Interviewer: The target is S23 ribosomal protein, with this sequence: MKRHNYKNLKIWSIGIEIVDMVFIMTEKFPKEEKFGLISQINRCSISIPSNIAEGSSRSDKSFSHFIDIALGSSFELETQMIIAFKRKDITQEELNNIEEKLAEFQKMTMSFQNKL

The starting minibinder is: DDDDDDDDESDSEKVARMIRNIRKIFADILQNLGKIIELMGIDPESEEGKKLHAEAEAILDEMEFAAIRAVLQSN

Here is the predicted structure of the unmutated complex.
């Protein structure tokens, strides 16, 4: 087992891209009312690649469990982004971009999990 | 004793497990939805909070169906 195998996984790389997109978006949130929300959204995004990385060093059964956690975080993040859009914290273009990336992650990750 | 067959799960058993896990994921998100709304500065029990909860719940239902469909169509 190699410690950098997860860095070669496309699902990990997409997860890192999602984190970057989220941090860029939450930088723009109204700071006076949003510190707790910004923290929650950012941590939710980080959970995605972090659980892929953690699971990649384990048995396939255990990896599948960590993938479930990463998928859960991706669906929760998508919910948070839609709510942020409804509150006008992000633009329609920002929502479309992150939803496209989340959908790519979710589909690729479920396919990867099915092969474990 | 539930580990006796864990090496070779059938394709239908794997699909069932994946769908069960998806349902659990969305149930957990729904359970926490009030906390998300509260973090946004809205009382979840207010008229606005209840409306937002209902809208988010409908969105979650759509996402859950899409995820389950994706699993079924790949198998």
């Amino acid at each position: 087992m190699k410690r950098h195998n997860y860095k070669n996984l496309k699902i990990w790389s997409i997860g890192i891209e999602i984190v970057d997109m989220v941090f860029i978006m939450t930088e723009k949130f109204p700071k006076e009312e949003k510190f707790g929300l910004i923290s929650q959204i950012n941590r939710c995004s980080i959970s995605i690649p972090s659980n892929i990385a953690e699971g990649s060093s384990r048995s396939d059964k255990s990896f599948s469990h960590f993938i479930d956690i990463a998928l859960g975080s991706s669906f929760e993040l998508e919910t948070q982004m839609i709510i942020a859009f409804k509150r006008k914290d992000i633009t329609q273009e920002e929502l479309n971009n992150i939803e496209e990336k989340l959908a790519e992650f979710q589909k690729m990750t479920m396919s990867f999990q099915n092969k474990l | 004793d539930d580990d006796d067959d864990d090496d070779d799960e059938s394709d239908s058993e794997k699909v069932a497990r994946m769908i069960r896990n998806i349902r659990k994921i969305f149930a957990d998100i729904l359970q926490n939805l009030g906390k998300i709304i509260e973090l946004m500065g809205i009382d979840p029990e207010s008229e606005e909070g209840k409306k937002l909860h209902a809208e988010a719940e409908a969105i979650l239902d759509e996402m859950e169906f899409a995820a389950i469909r994706a699993v079924l169509q790949s198998n």

Designer: All structures and binding effects here are computed, not measured, and may be mistaken.

Interviewer: With the starting design as the template, what do K14L and F26K do?

Designer: Predicted binding is reduced. Binder Leu14 still touches target Asn114 but loses the lysine's hydrogen bonds to the backbone of Asn114 and Leu116. Binder Phe26 rests against target Phe75, whereas the charged Lys26 finds no lasting partner. Either loss could be responsible.

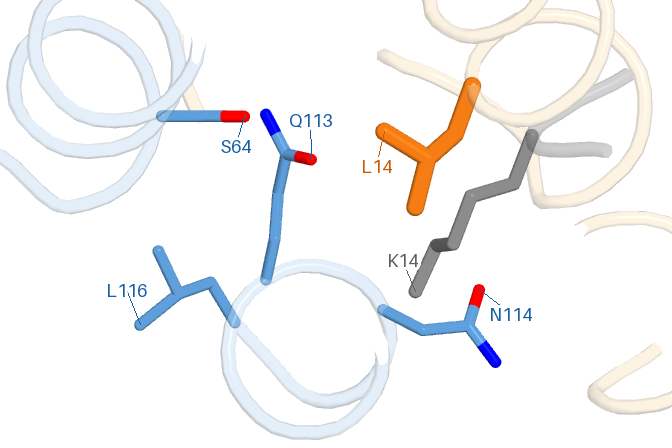
K14L near target Asn114 and Leu116, with the old side chain gray, the new one orange and target residues blue. These views use one predicted model apiece and draw its polar contacts as dashes; the discussion ignores those that don't recur across predictions.

Interviewer: And K14L with N21I?

Designer: This design also ranks lower. The same backbone bonds disappear, and binder Ile21 touches target Asp68 without the hydrogen bond that asparagine offers. Binder Asn75 also loses its bond to target Asn114. These polar sites seem poorly served by hydrocarbon side chains.

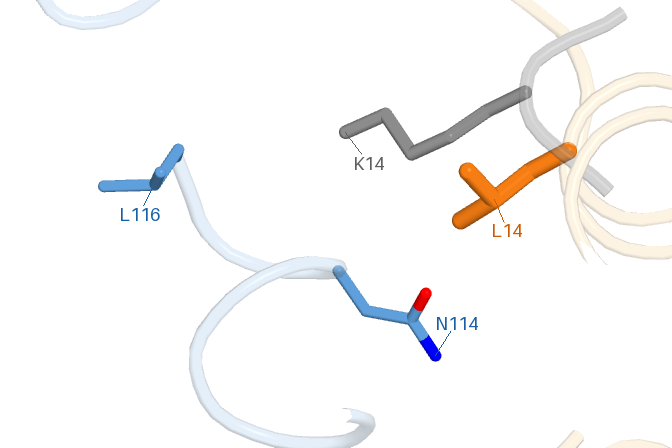
K14L beside target Asn114 and Leu116.

Interviewer: What about R69Q alone?

Designer: Predicted affinity increases, and this becomes the template. Neither arginine nor glutamine at this position in the binder's second helix holds a contact with the target, so the contacts don't explain the gain.

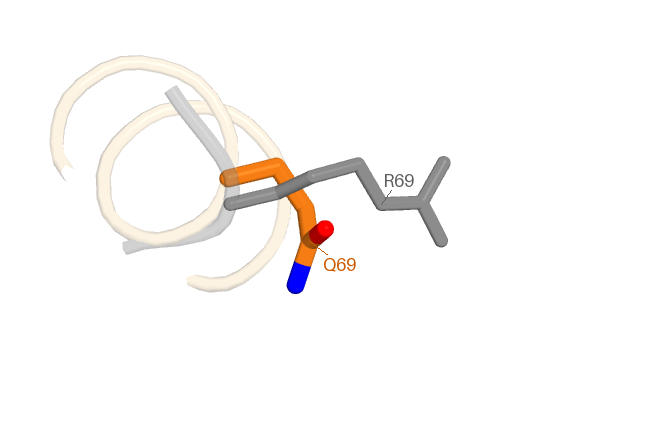
R69Q, with no target residue near enough to draw.

Interviewer: How do F26N and E55Q fare?

Designer: Predicted binding is greatly reduced. In the template, binder Phe26 meets target Phe75, and binder Glu55 forms a salt bridge with target Lys86. With the ring and the charge removed, the binder cannot be placed reliably on the target, so its new contacts are unknown.

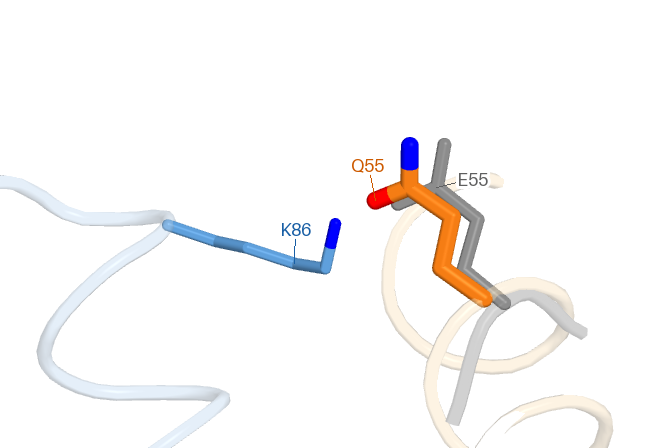
E55Q beside target Lys86.

Interviewer: What happens with M40Q and M63S?

Designer: The design ranks far lower. Met40, ending the binder's first helix, lies against target Leu37, Ile83, Ala84 and Arg87, and glutamine keeps only Leu37 and Ile83. On the second helix, Met63 reaches target Glu78 and Thr79, while serine just grazes Glu78. Both substitutions probably give up useful nonpolar packing.

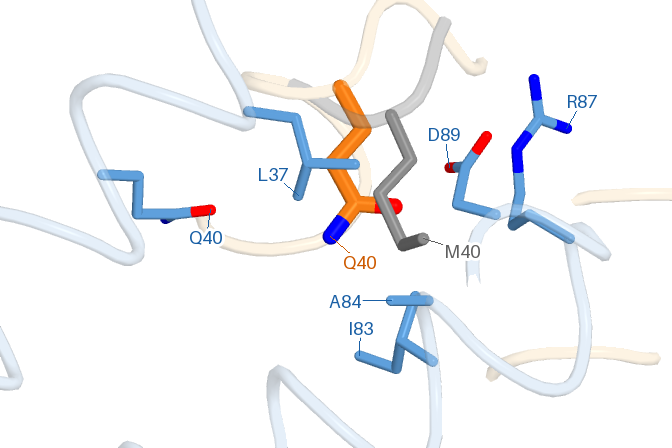
M40Q among target Leu37, Ile83, Ala84 and Arg87.

Interviewer: And K14M with M63V?

Designer: Predicted affinity decreases sharply. Binder Met14 makes no stable contact in place of the lysine's backbone bonds, and binder Met18 leaves target Asn114. Binder Val63 keeps target Glu78 but loses Thr79, so reach may matter there, though the pair doesn't isolate it.

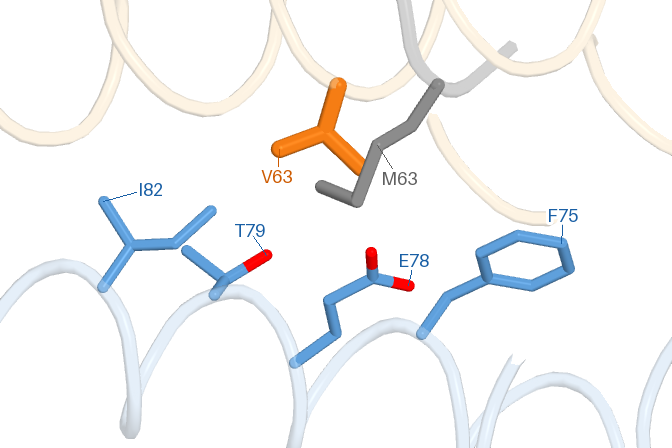
M63V near target Glu78 and Thr79.

Interviewer: What do I29N and V71Y do?

Designer: Together they are predicted to be harmful. Binder Ile29 contacts target Phe75 and Glu76, and asparagine loses the aromatic partner. Binder Tyr71 engages target Met110 more fully than valine and hydrogen-bonds to Asn114, but binder Lys14 loses its bond to that asparagine and Met18 its contact. The tyrosine may simply displace existing interactions.

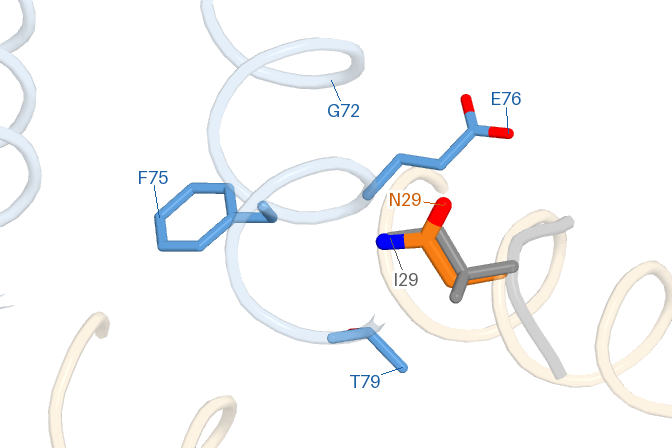
I29N near target Phe75 and Glu76.

Interviewer: How about R17Q with I25H?

Designer: Predicted binding is improved, and both substitutions join the template. In the binder's first helix, Ile25 touches only target Gly72. Histidine keeps that contact, adds Asp68 and Phe75, and hydrogen-bonds to the side chain and backbone of Asp68. Binder Ile22 now meets target Phe75 too. Binder Arg17 only brushes target Ser64 and Gln17 has no lasting contact, so the histidine is the likelier cause, though it isn't isolated.

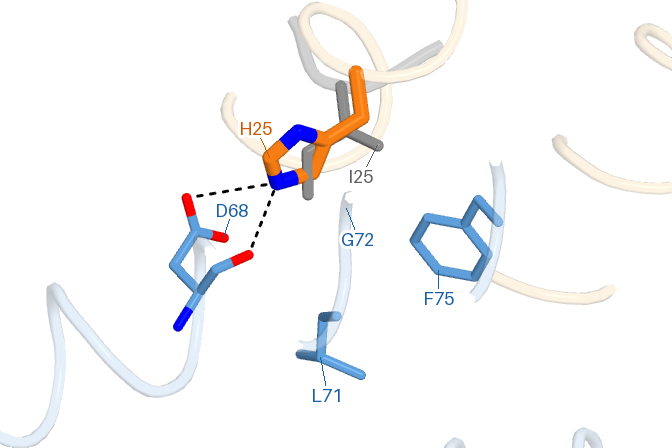
I25H among target Asp68, Gly72 and Phe75.

Interviewer: What does H25Y do at that same position?

Designer: Predicted affinity decreases steeply. Tyrosine keeps the bond to the side chain of target Asp68 and even reaches Leu71, but loses the backbone bond. Binder Ile22 comes off target Phe75, and binder Val71 off target Met110. The larger ring may be wedging the helices away from the target.

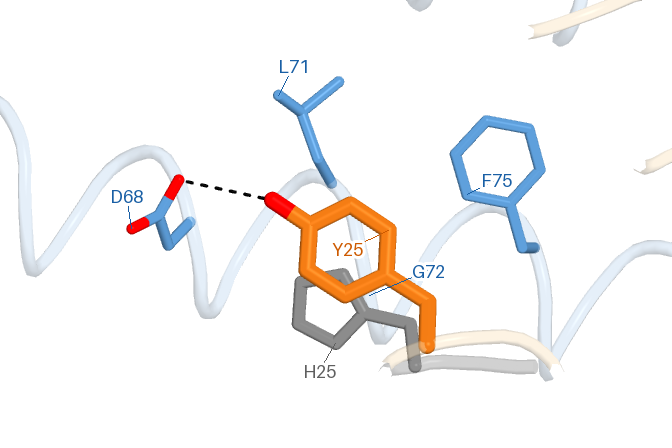
H25Y among target Asp68, Leu71, Gly72 and Phe75.

Interviewer: And K14Y with S74N?

Designer: That ranks lower than the template. Binder Tyr14 only skims target Gln113 and Asn114, without the lysine's backbone bonds. Binder Asn74 gains a backbone hydrogen bond to target Asn114 where serine has no stable contact, but binder Met18 and Ile22 lose contacts. The new bond apparently doesn't compensate.

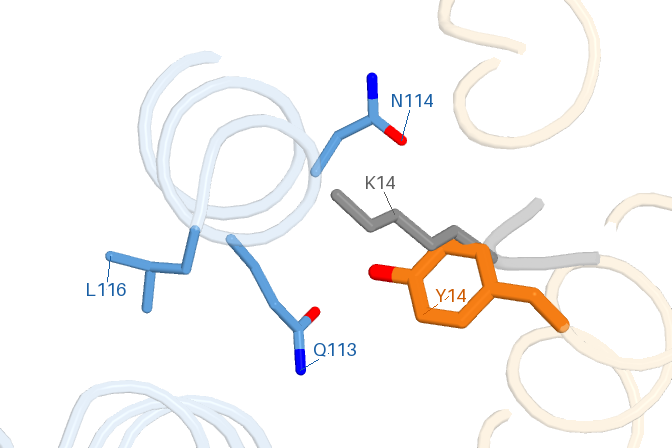
K14Y near target Gln113, Asn114 and Leu116.

Interviewer: What comes of K14T and A67D?

Designer: The pair is predicted to be very harmful, and no trustworthy bound arrangement emerges. Binder Ala67 sits against target Phe75, where aspartate would plausibly bury a charge beside a nonpolar ring. Binder Thr14 also lacks lysine's reach toward the target backbone, so the blame may be shared.

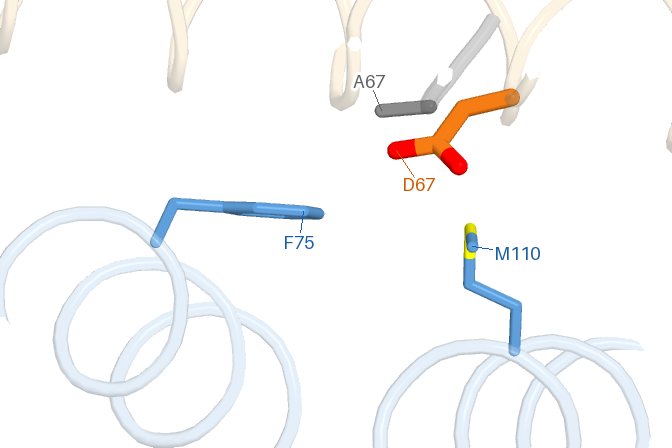
A67D near target Phe75 and Met110.

Interviewer: What about E9L with H25Q?

Designer: Predicted binding is strongly reduced. Position 9, in a binder loop, has no lasting target contact with either side chain. Binder Gln25 keeps the backbone bond to target Asp68 and the Gly72 contact, but loses the side-chain bond and Phe75. Elsewhere, hydrogen bonds from binder Lys14 to target Asn114 and from binder Met40 to target Arg87 vanish, suggesting a wider disturbance.

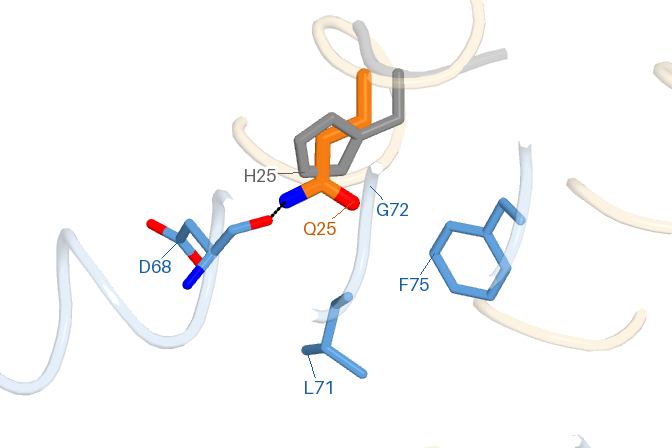
H25Q among target Asp68, Gly72 and Phe75.

Interviewer: How do M18Q and M40F fare?

Designer: The design ranks higher and becomes the template. Binder Met18 leans on target Met110, Gln113 and Asn114, whereas glutamine hydrogen-bonds to them, through the backbone in the case of Met110. Binder Lys14 meanwhile gives up its bond to Asn114. Binder Phe40 loses the backbone bond to target Arg87, but still covers Leu37, Gln80, Ile83 and Arg87 and adds Ala84. An amide seems to suit the polar site and a ring the more hydrophobic one, though neither can be credited alone.

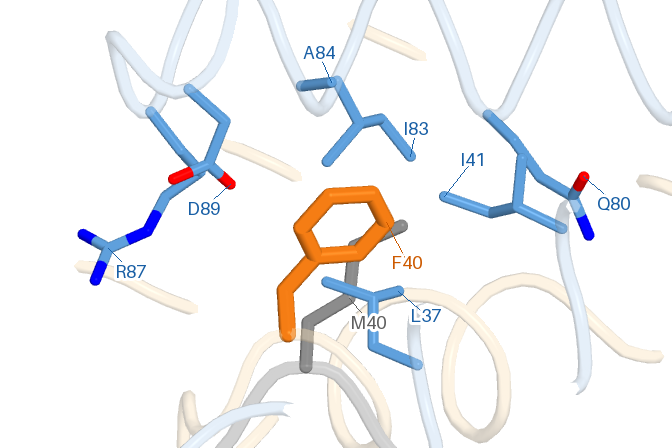
M40F among target Leu37, Gln80, Ile83, Ala84 and Arg87.

Interviewer: And I42W with E55Q?

Designer: Predicted affinity decreases greatly. Trp42, in the binder's connecting loop, touches target Arg87 as isoleucine does, but the salt bridge from binder Glu48 to that arginine disappears. Binder Gln55 still touches target Lys86 without pairing with its charge. Lost charge pairing is the likely cost.

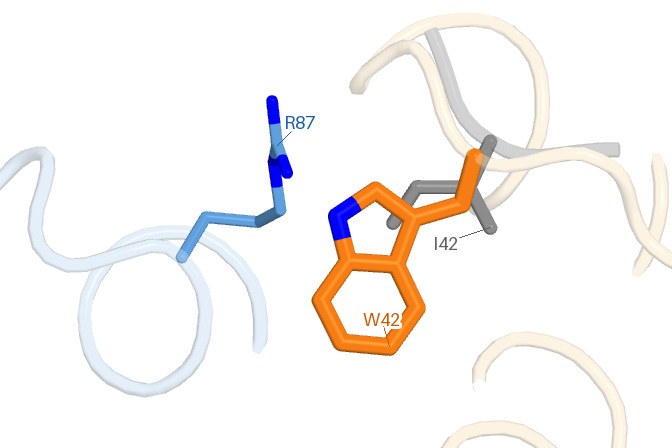
I42W beside target Arg87.

Interviewer: What happens with K14L and H25N?

Designer: Predicted binding is essentially unchanged, and the template stays. Binder Leu14 loses the backbone bond to target Leu116, perhaps tolerable now that binder Gln18 bonds nearby. Binder Asn25 keeps only the backbone bond to target Asp68 and the Gly72 contact, while binder Ala67 gains target Met110. Gln25 makes the same contacts as Asn25 in a design that fares far worse, so those contacts don't explain the difference. The template and accompanying substitution also differ.

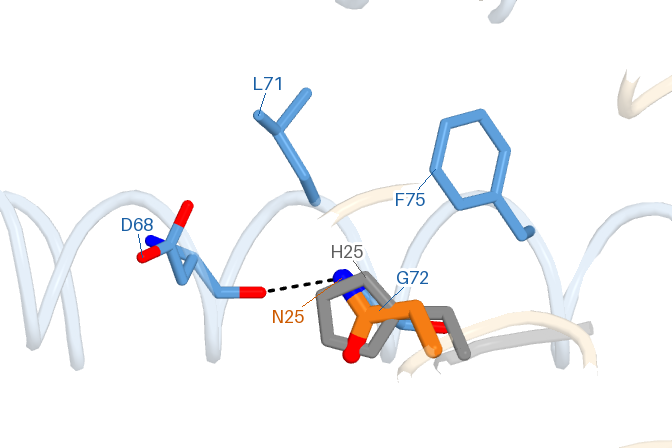
H25N among target Asp68, Gly72 and Phe75.

Interviewer: What about D4E with E48I?

Designer: Predicted binding is reduced. Neither acid at binder loop position 4 engages the target steadily. Binder Glu48 forms a salt bridge with target Arg87, which isoleucine hardly reaches, so that substitution is the more probable cause.

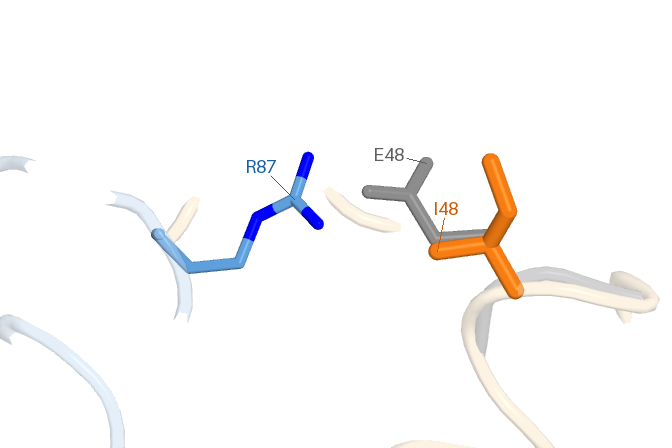
E48I beside target Arg87.

Interviewer: Which design is best overall?

Designer: The one carrying R17Q, M18Q, I25H, M40F and R69Q. It ranks far higher than the start, and its interface is predicted with confidence: DDDDDDDDESDSEKVAQQIRNIRKHFADILQNLGKIIELFGIDPESEEGKKLHAEAEAILDEMEFAAIQAVLQSN

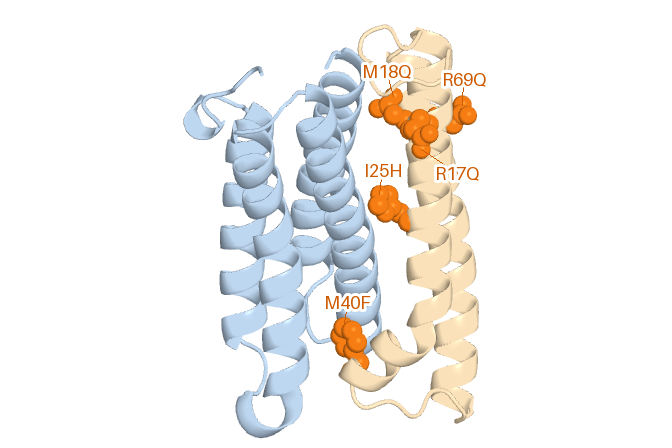
The final complex, with the target pale blue, the binder pale orange and side chains that differ from the start as orange spheres.

Interviewer: So what does this target want from a binder?

Designer: The predictions favor a nonpolar center, with binder Phe26, Ile29, Met63 and Ala67 gathered around target Phe75, and a large hydrophobic side chain at binder position 40 against target Leu37, Ile83 and Ala84.

Around these, they favor matched polar partners. Target Asp68 takes binder Asn21 and a compact hydrogen-bond donor at position 25, with histidine favored and asparagine tolerated in one pairing. The target's C-terminal end takes hydrogen bonds from binder Gln18 and Lys14, though the lysine may be dispensable once the glutamine is present. Target Arg87 and Lys86 pair with acids at binder positions 48 and 55.

They disfavor tyrosine and probably glutamine at binder position 25, polar or charged replacements in the nonpolar center, shorter side chains at 63, and loss of those acids. Most of these preferences are inferred from paired substitutions, so the overall pattern is firmer than the case for any one residue.